# Side-chain replacements in a minibinder against a Mesotoga DUF3783 protein

The starting design was a 63-residue minibinder, modelled with its fourth strand paired against a strand of the target, a DUF3783 domain-containing protein from Mesotoga. Structures and outcomes alike were computed rather than measured, with each effect judged by comparing predicted interfaces.

Target sequence: MSEAGHKRSILLYCDRSAFERLLDLFADVSLIDCKGQENEIIGEILENGEGVRKEKTGNGEDGLCYAVFDGFSDESLGNAIDTIRHYTGREWVFATTTESNLSWRMNELLIELTEEHNYFRKARQKKVE

Starting design: MKKLPVEIEGFKFIILIGEFLGERSHYLVVQDPDIRYVEDFEPTETLDTVIEYARDYVKYRKQ

Binder Arg36 and Val38 made the pairing, through backbone hydrogen bonds with target Thr96 and Phe94. On one side, the binder's sheet lay against the target helix running from Asp74 to His86. On the other, the binder's helix met a helical stretch of the target bearing Glu116, Tyr119, Phe120, Arg124 and Lys127. The loop leading into the fourth strand reached target Thr98, Ser100, Asn101 and Trp104. This design served as the first running best.

## 1. I14L

Predicted affinity was essentially unchanged by I14L. Binder position 14, on the second strand, only grazed target Asp74 with either isoleucine or leucine. Moving the branch point of a side chain so loosely engaged probably mattered little, and the starting design stayed in place.

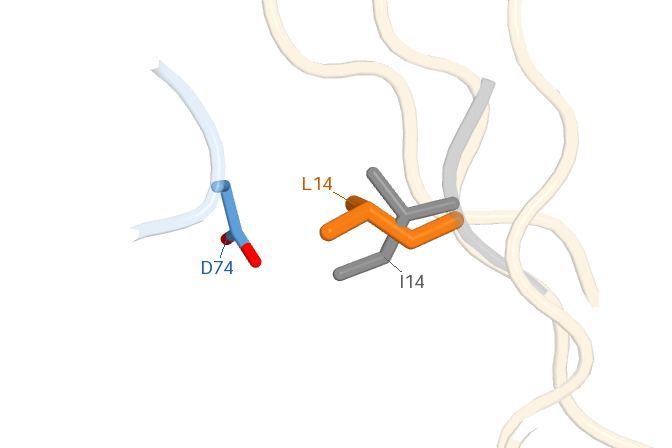
I14L beside target Asp74, with the old side chain in gray, the new one in orange and the target in blue. Dashes in these pictures mark polar contacts in a single prediction; the text counts only contacts that most of the models share.

## 2. K3H+I35Y

With K3H+I35Y the modelled interaction got weaker, and neither replacement was kept. On the binder's first strand, Lys3 had formed a salt bridge with target Asp74 and touched Glu75, whereas histidine merely rested against Asp74. On the fourth strand, Tyr35 kept the isoleucine's contacts with target Trp104, Leu109 and Glu112 and added a hydrogen bond to Glu116, but nearby binder Pro33 lost its backbone bond to target Thr98. The lost charge, the larger ring or both could have been responsible.

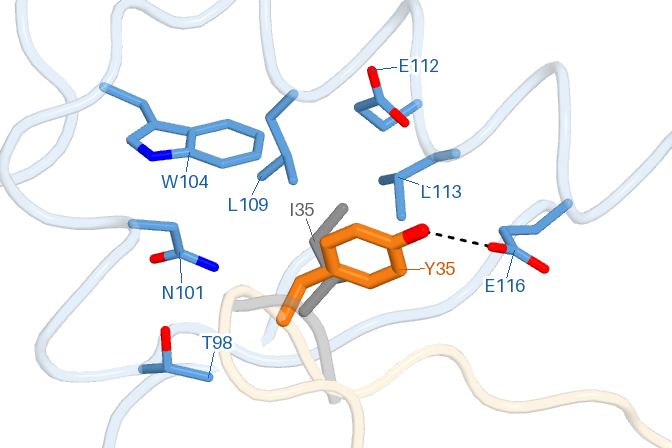
I35Y among target residues including Trp104, Leu109, Glu112 and Glu116.

## 3. D40Y

D40Y left the modelled interaction about as strong as before. Binder Asp40, on the fourth strand, had touched target Ile81 and paired with Arg85, while sitting close to the like charge of Asp82. Tyrosine lay against target Arg85 and hydrogen-bonded to it, and binder Glu42 took over the salt bridge. This looked like an even trade, and it was not carried forward.

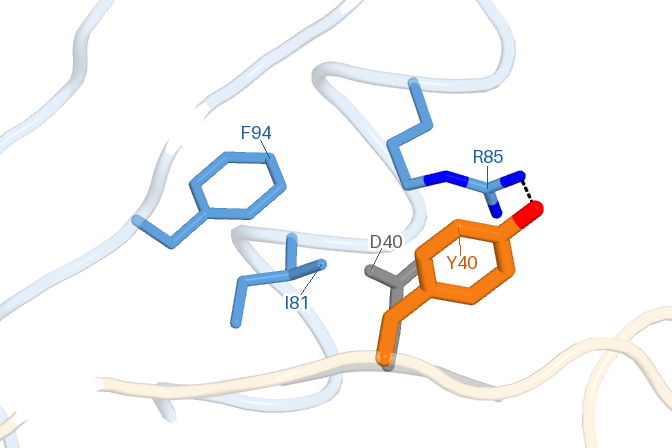
D40Y with target Ile81, Arg85 and Phe94.

## 4. D40H

The D40H mutant matched the running best in predicted affinity. Histidine exchanged the aspartate's salt bridge with target Arg85 for a hydrogen bond, and its backbone reached target Arg124. Binder Glu42 again supplied the missing ion pair. Neither polar ring seemed to offer a net advantage here, so Asp40 stayed.

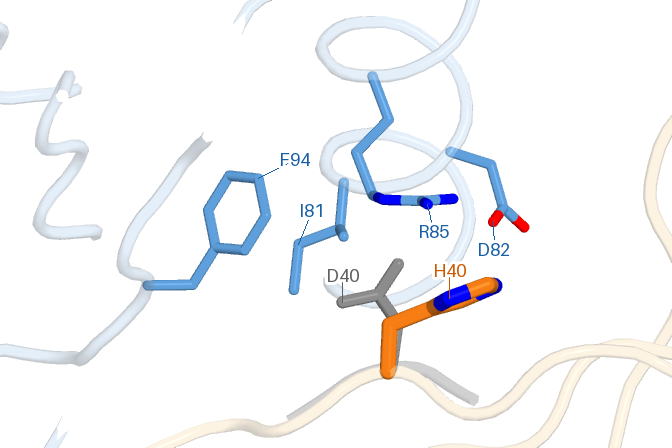
D40H near target Ile81, Asp82, Arg85 and Phe94.

## 5. Y37L

Predicted affinity was lower with Y37L, which was set aside. From the binder's fourth strand, Tyr37 had reached across to target Leu113 and Glu116. The shorter leucine only brushed these and the target strand, and neighbouring binder Arg36 lost side-chain contacts with target Thr96 and Thr98. The ring's reach probably helped to fill the space between the target's strand and helix.

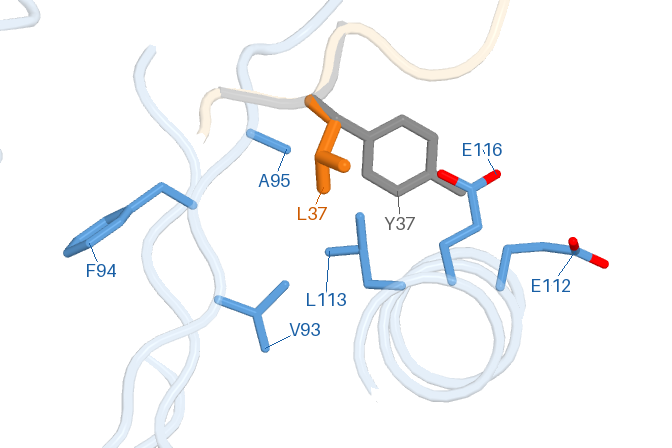
Y37L facing target Val93, Phe94, Ala95, Glu112, Leu113 and Glu116.

## 6. I14L+Y27H

The modelled interaction got stronger with I14L+Y27H, and this mutant became the running best. Binder Leu14 still hardly reached target Asp74. On the third strand, Tyr27 had lain over target Gly78 and Asp82, hydrogen-bonding to both. Histidine kept the bond to Asp82, gave up the one to the Gly78 backbone, and settled against Gly78 and Ile81.

Since I14L alone had made no difference, Y27H was the likelier cause. Glycine leaves a shallow spot on a helix, and the smaller ring may have fitted it better while still serving the nearby carboxylate.

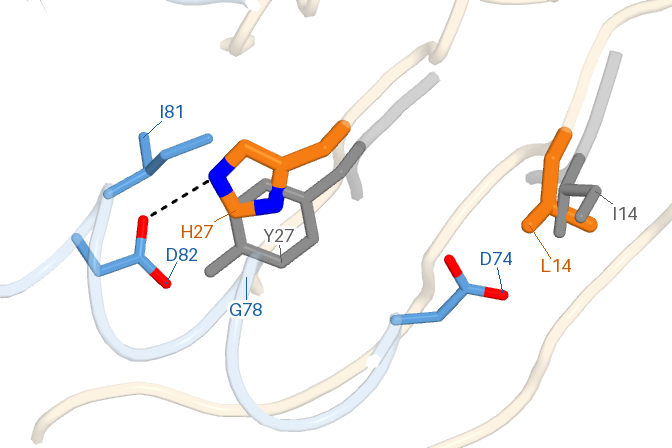
Y27H and I14L with target Asp74, Gly78, Ile81 and Asp82.

## 7. E52N

E52N made no appreciable difference to predicted affinity and was not retained. Glu52, on the binder's helix, had formed a salt bridge with target Lys127, while the shorter, neutral asparagine found no lasting partner. Binder Asp56 picked up the lysine, which may have covered the loss.

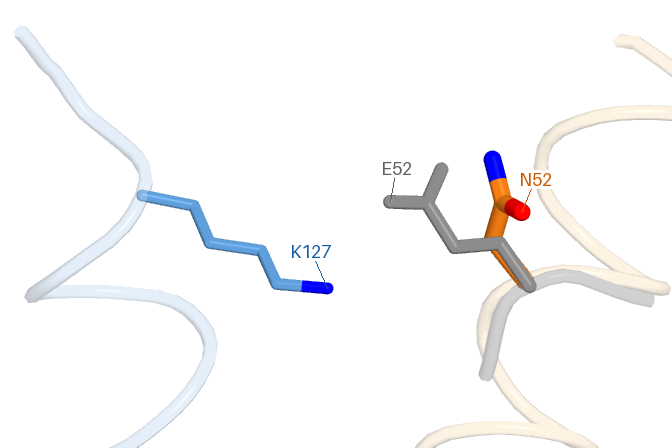
E52N and target Lys127.

## 8. E39Y

E39Y gave higher predicted affinity and joined the running best. Going into this comparison, binder Glu39 on the fourth strand rested against target Phe120. Tyrosine instead lay against target Glu116 and hydrogen-bonded to it. A neutral hydrogen-bond donor plausibly suited the neighbourhood of that carboxylate better than another acid, at least in a background where Glu39 had no salt bridge.

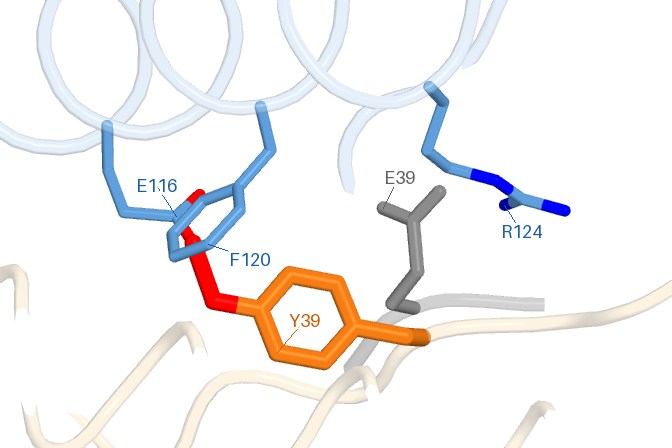
E39Y among target Glu116, Phe120 and Arg124.

## 9. E42M

The modelled interaction held steady with E42M. In this background the binder's loop residue Glu42 only skimmed target Arg85, and methionine did the same. There was apparently little to lose or gain, and the glutamate stayed.

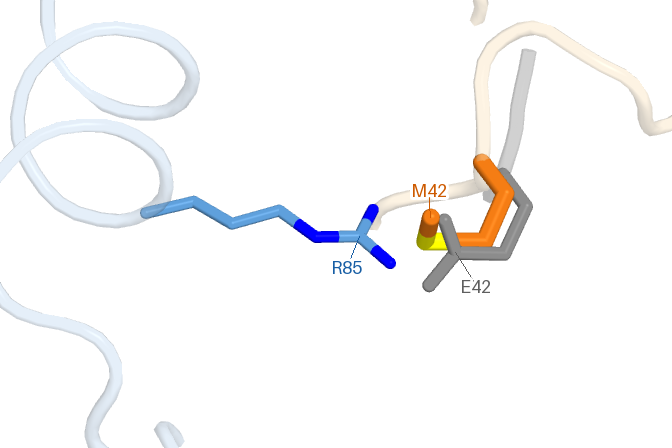
E42M next to target Arg85.

## 10. F20N+P33I

Together, F20N+P33I left predicted affinity about where it was. Phe20, on the binder's second strand, had covered target Asp82, Thr83 and His86, whereas asparagine hydrogen-bonded to Asn79 and Asp82. Binder loop position 33 held target Thr98 through its backbone with either side chain. Polar bonds may have compensated for lost aromatic packing, though opposing effects of the two replacements could not be excluded. Neither was kept.

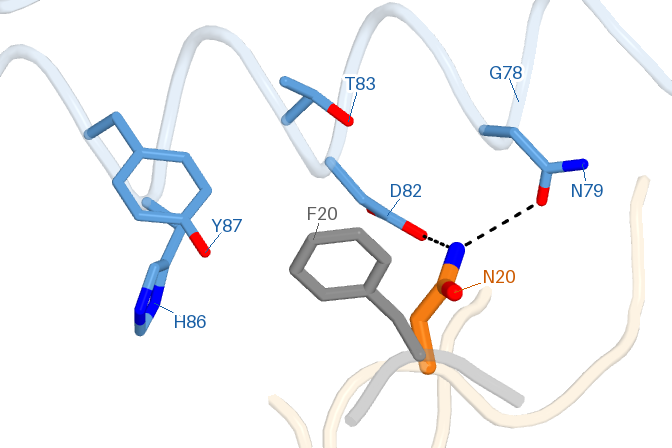
F20N opposite target residues including Asn79, Asp82, Thr83 and His86.

## 11. E45D

No real change in the modelled interaction followed E45D. Shortening this binder loop side chain by one methylene broke its salt bridge with target Arg124 and left it without a stable contact. Ion pairs exposed to water often contribute little, which may have been the case here. The running best kept Glu45.

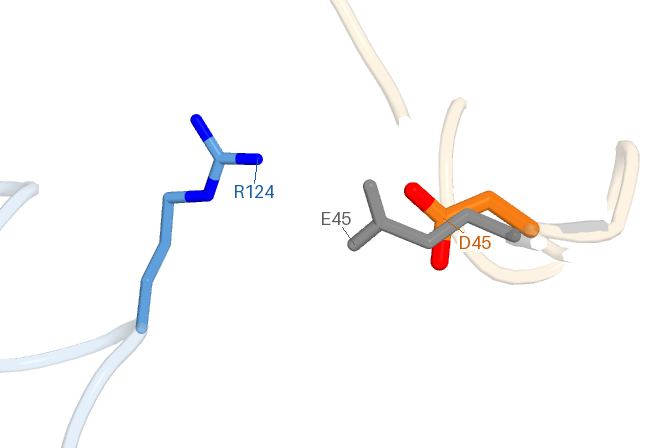
E45D and target Arg124.

## 12. D40P

D40P made the modelled interaction stronger and was carried forward. Binder Asp40 had touched target Arg85 and Phe94 and formed a salt bridge with the arginine. Proline gave up the charge but nestled against both residues and target Ile81. Elsewhere, binder Leu14, Leu16 and Leu28 gained contacts with target Asp74, Leu77 and Phe120 respectively, while some others lapsed, including the salt bridge from binder Lys3 to target Asp74.

Tyrosine and histidine had brought no gain here in the starting design, so removing the acid was probably not the whole explanation. Proline's compact nonpolar ring, or its restraint of the backbone, may have seated the sheet better.

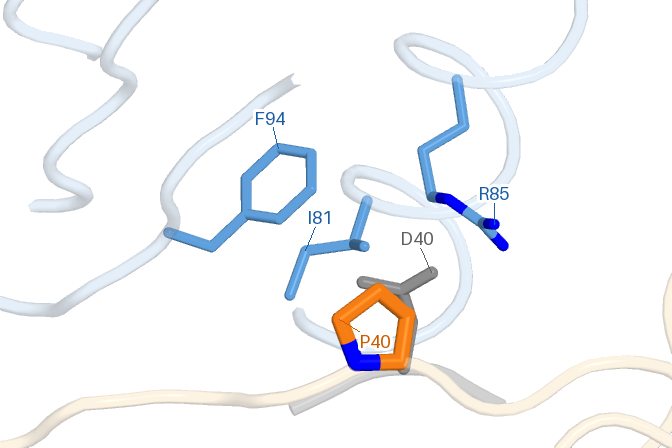
D40P against target Ile81, Arg85 and Phe94.

## 13. L14V

Predicted affinity stayed level with L14V. On the binder's second strand, the smaller valine lost the leucine's contact with target Asp74, and binder Lys3 regained its salt bridge to that residue. The leucine contact appeared dispensable, but with nothing gained, Leu14 remained.

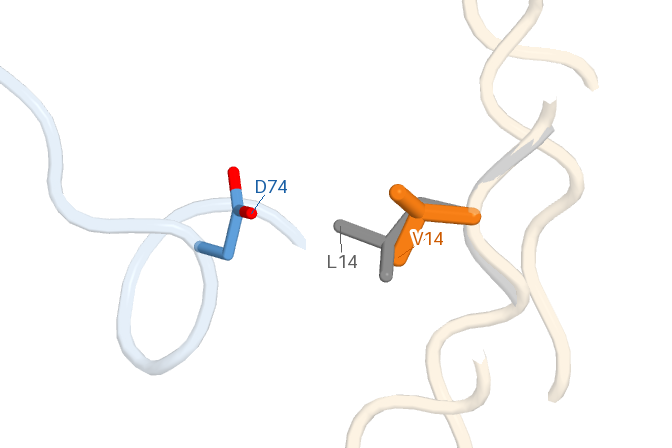
L14V beside target Asp74.

## 14. E42M

Made in the running best that now carried Pro40, E42M again had no clear effect on predicted affinity. This time binder Glu42 did have a salt bridge with target Arg85 to lose, and methionine made only glancing contact with Arg85 and Arg124. The bridge therefore seemed to be worth little. The mutant was not taken further.

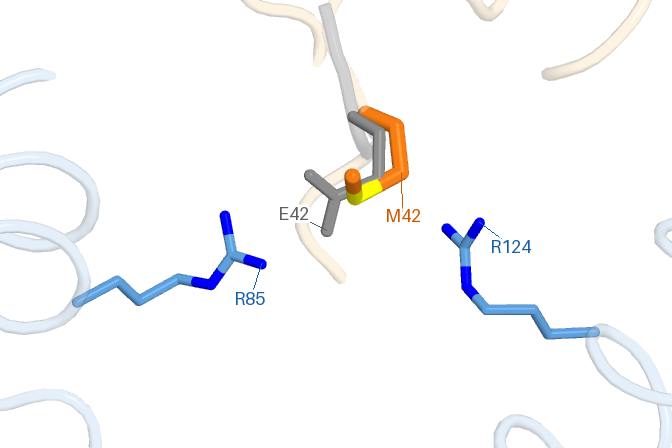
E42M with target Arg85 and Arg124.

## 15. E42Q

With E42Q the modelled interaction was much the same, and the running best stood. Glutamine preserved the shape of the binder's loop glutamate without its charge, so the salt bridge to target Arg85 gave way to a faint touch. This was a cleaner indication that the charge was not needed.

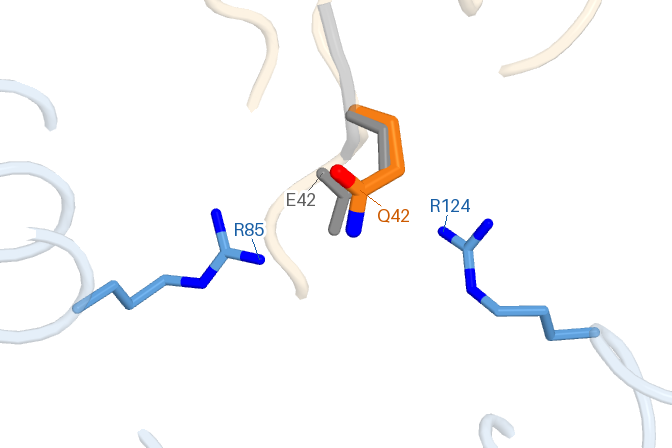
E42Q near target Arg85 and Arg124.

## 16. E52Q

E52Q was neutral for predicted affinity and was not adopted. Glu52 on the binder's helix had both lain against target Lys127 and paired with its charge, while glutamine scarcely reached it. As with asparagine earlier, the result suggested that this contact near the target's C terminus was optional.

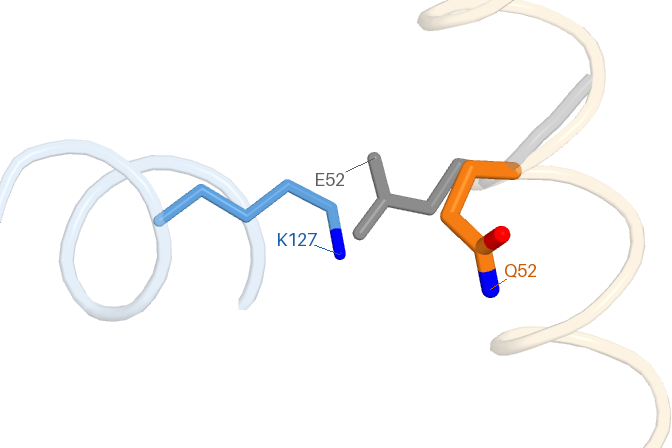
E52Q next to target Lys127.

## 17. L14Y

The modelled interaction got weaker with L14Y, so leucine was retained. Tyrosine kept the second strand's contact with target Asp74 and even added a hydrogen bond. However, binder Leu16 came away from target Leu77, and binder Leu28 and Val30 from target Phe120, although some other contacts formed. Isoleucine, leucine and valine had all been tolerated, so the bulky ring may have shifted the sheet at the expense of that nonpolar packing.

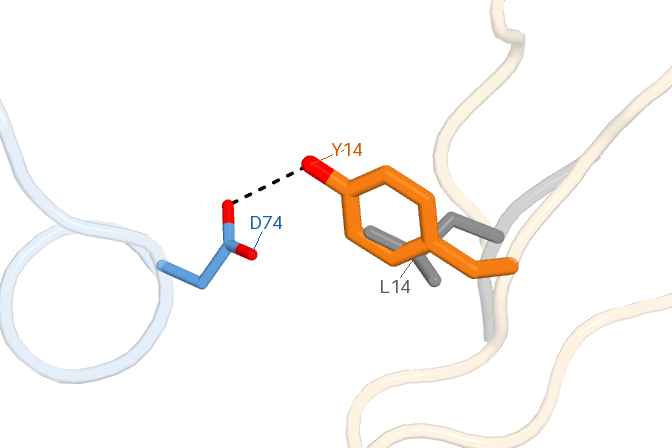
L14Y beside target Asp74.

## 18. R36T+E42S

R36T+E42S lowered predicted affinity and was dropped. On the binder's fourth strand, threonine preserved the backbone pairing with target Thr96 but could not replace the arginine's salt bridge to Asp74. In the loop, Ser42 lost the bridge to target Arg85. Binder Leu14 and Leu16 also parted from target Asp74 and Leu77. Because position 42 had accepted methionine and glutamine, losing Arg36 was the more probable cause, though neither replacement was tested alone.

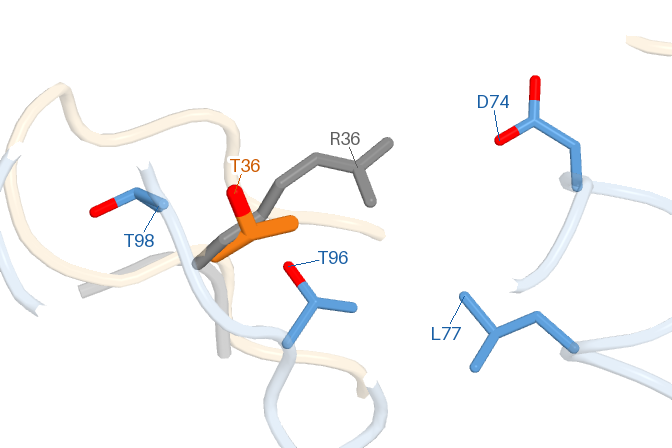
R36T with target Asp74, Leu77, Thr96 and Thr98.

## 19. Y39E+K62L

Predicted affinity for Y39E+K62L was about that of the running best, which stayed as it was. By now binder Tyr39 lay against target Phe120 and Arg124 and hydrogen-bonded to the arginine. Glutamate kept the Phe120 contact and formed a salt bridge with Arg124. Position 62 on the binder's helix made no lasting contact as lysine or leucine.

Undoing E39Y might have been expected to cost something. The salt bridge may have compensated in this background, or Leu62 may have helped indirectly, but the contacts did not settle the matter.

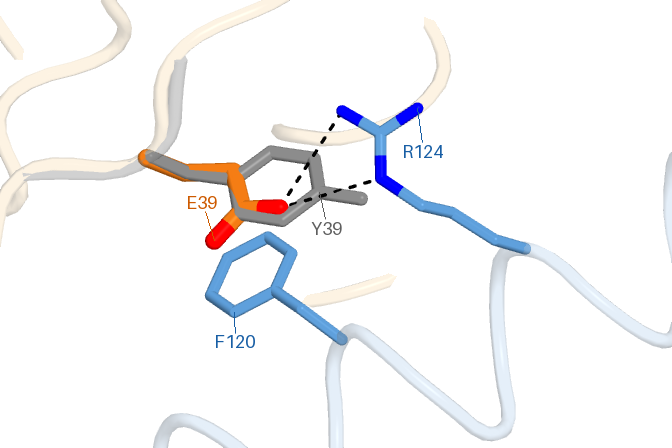
Y39E with target Phe120 and Arg124.

## The final design and what the predictions favor

The best design overall was the mutant from section 12, carrying I14L+Y27H+E39Y+D40P. Its predicted affinity was far higher than that of the starting design, and its interface was modelled with confidence.

Final design: MKKLPVEIEGFKFLILIGEFLGERSHHLVVQDPDIRYVYPFEPTETLDTVIEYARDYVKYRKQ

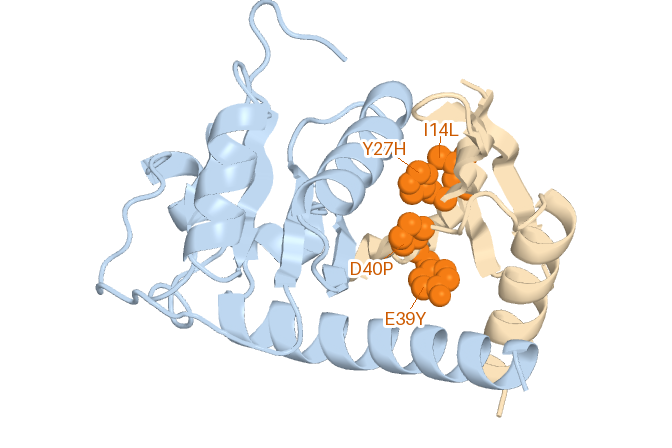
The whole final complex, with the target in pale blue, the binder in pale orange and the side chains that differ from the start as orange spheres.

Against this target, the predictions favor a binder strand that pairs with target Phe94 and Thr96 and carries well-fitted side chains on both faces. That means Val38 against target Ile81 and Phe94, an aromatic Tyr37 reaching the helix around target Glu116, and a compact Pro40 against target Ile81, Arg85 and Phe94. It probably also means Arg36, whose length and charge suit target Asp74. Tyrosine is favored at binder position 39, near target Phe120 and Arg124, although its advantage over glutamate may depend on the rest of the sequence.

Across the sheet, the predictions appear to favor histidine at binder position 27, lying over target Gly78 and bonding to Asp82, and an aliphatic residue at binder position 14. They are largely indifferent to the individual salt bridges made by binder positions 42, 45 and 52.

They argue against shrinking binder Tyr37 to leucine, putting tyrosine at position 14, and the combinations K3H+I35Y and R36T+E42S, each of which removed a positive partner of target Asp74. An added hydrogen bond was no guarantee of a stronger modelled interaction, and the fit of side chains in and around the paired strand seemed to count for more.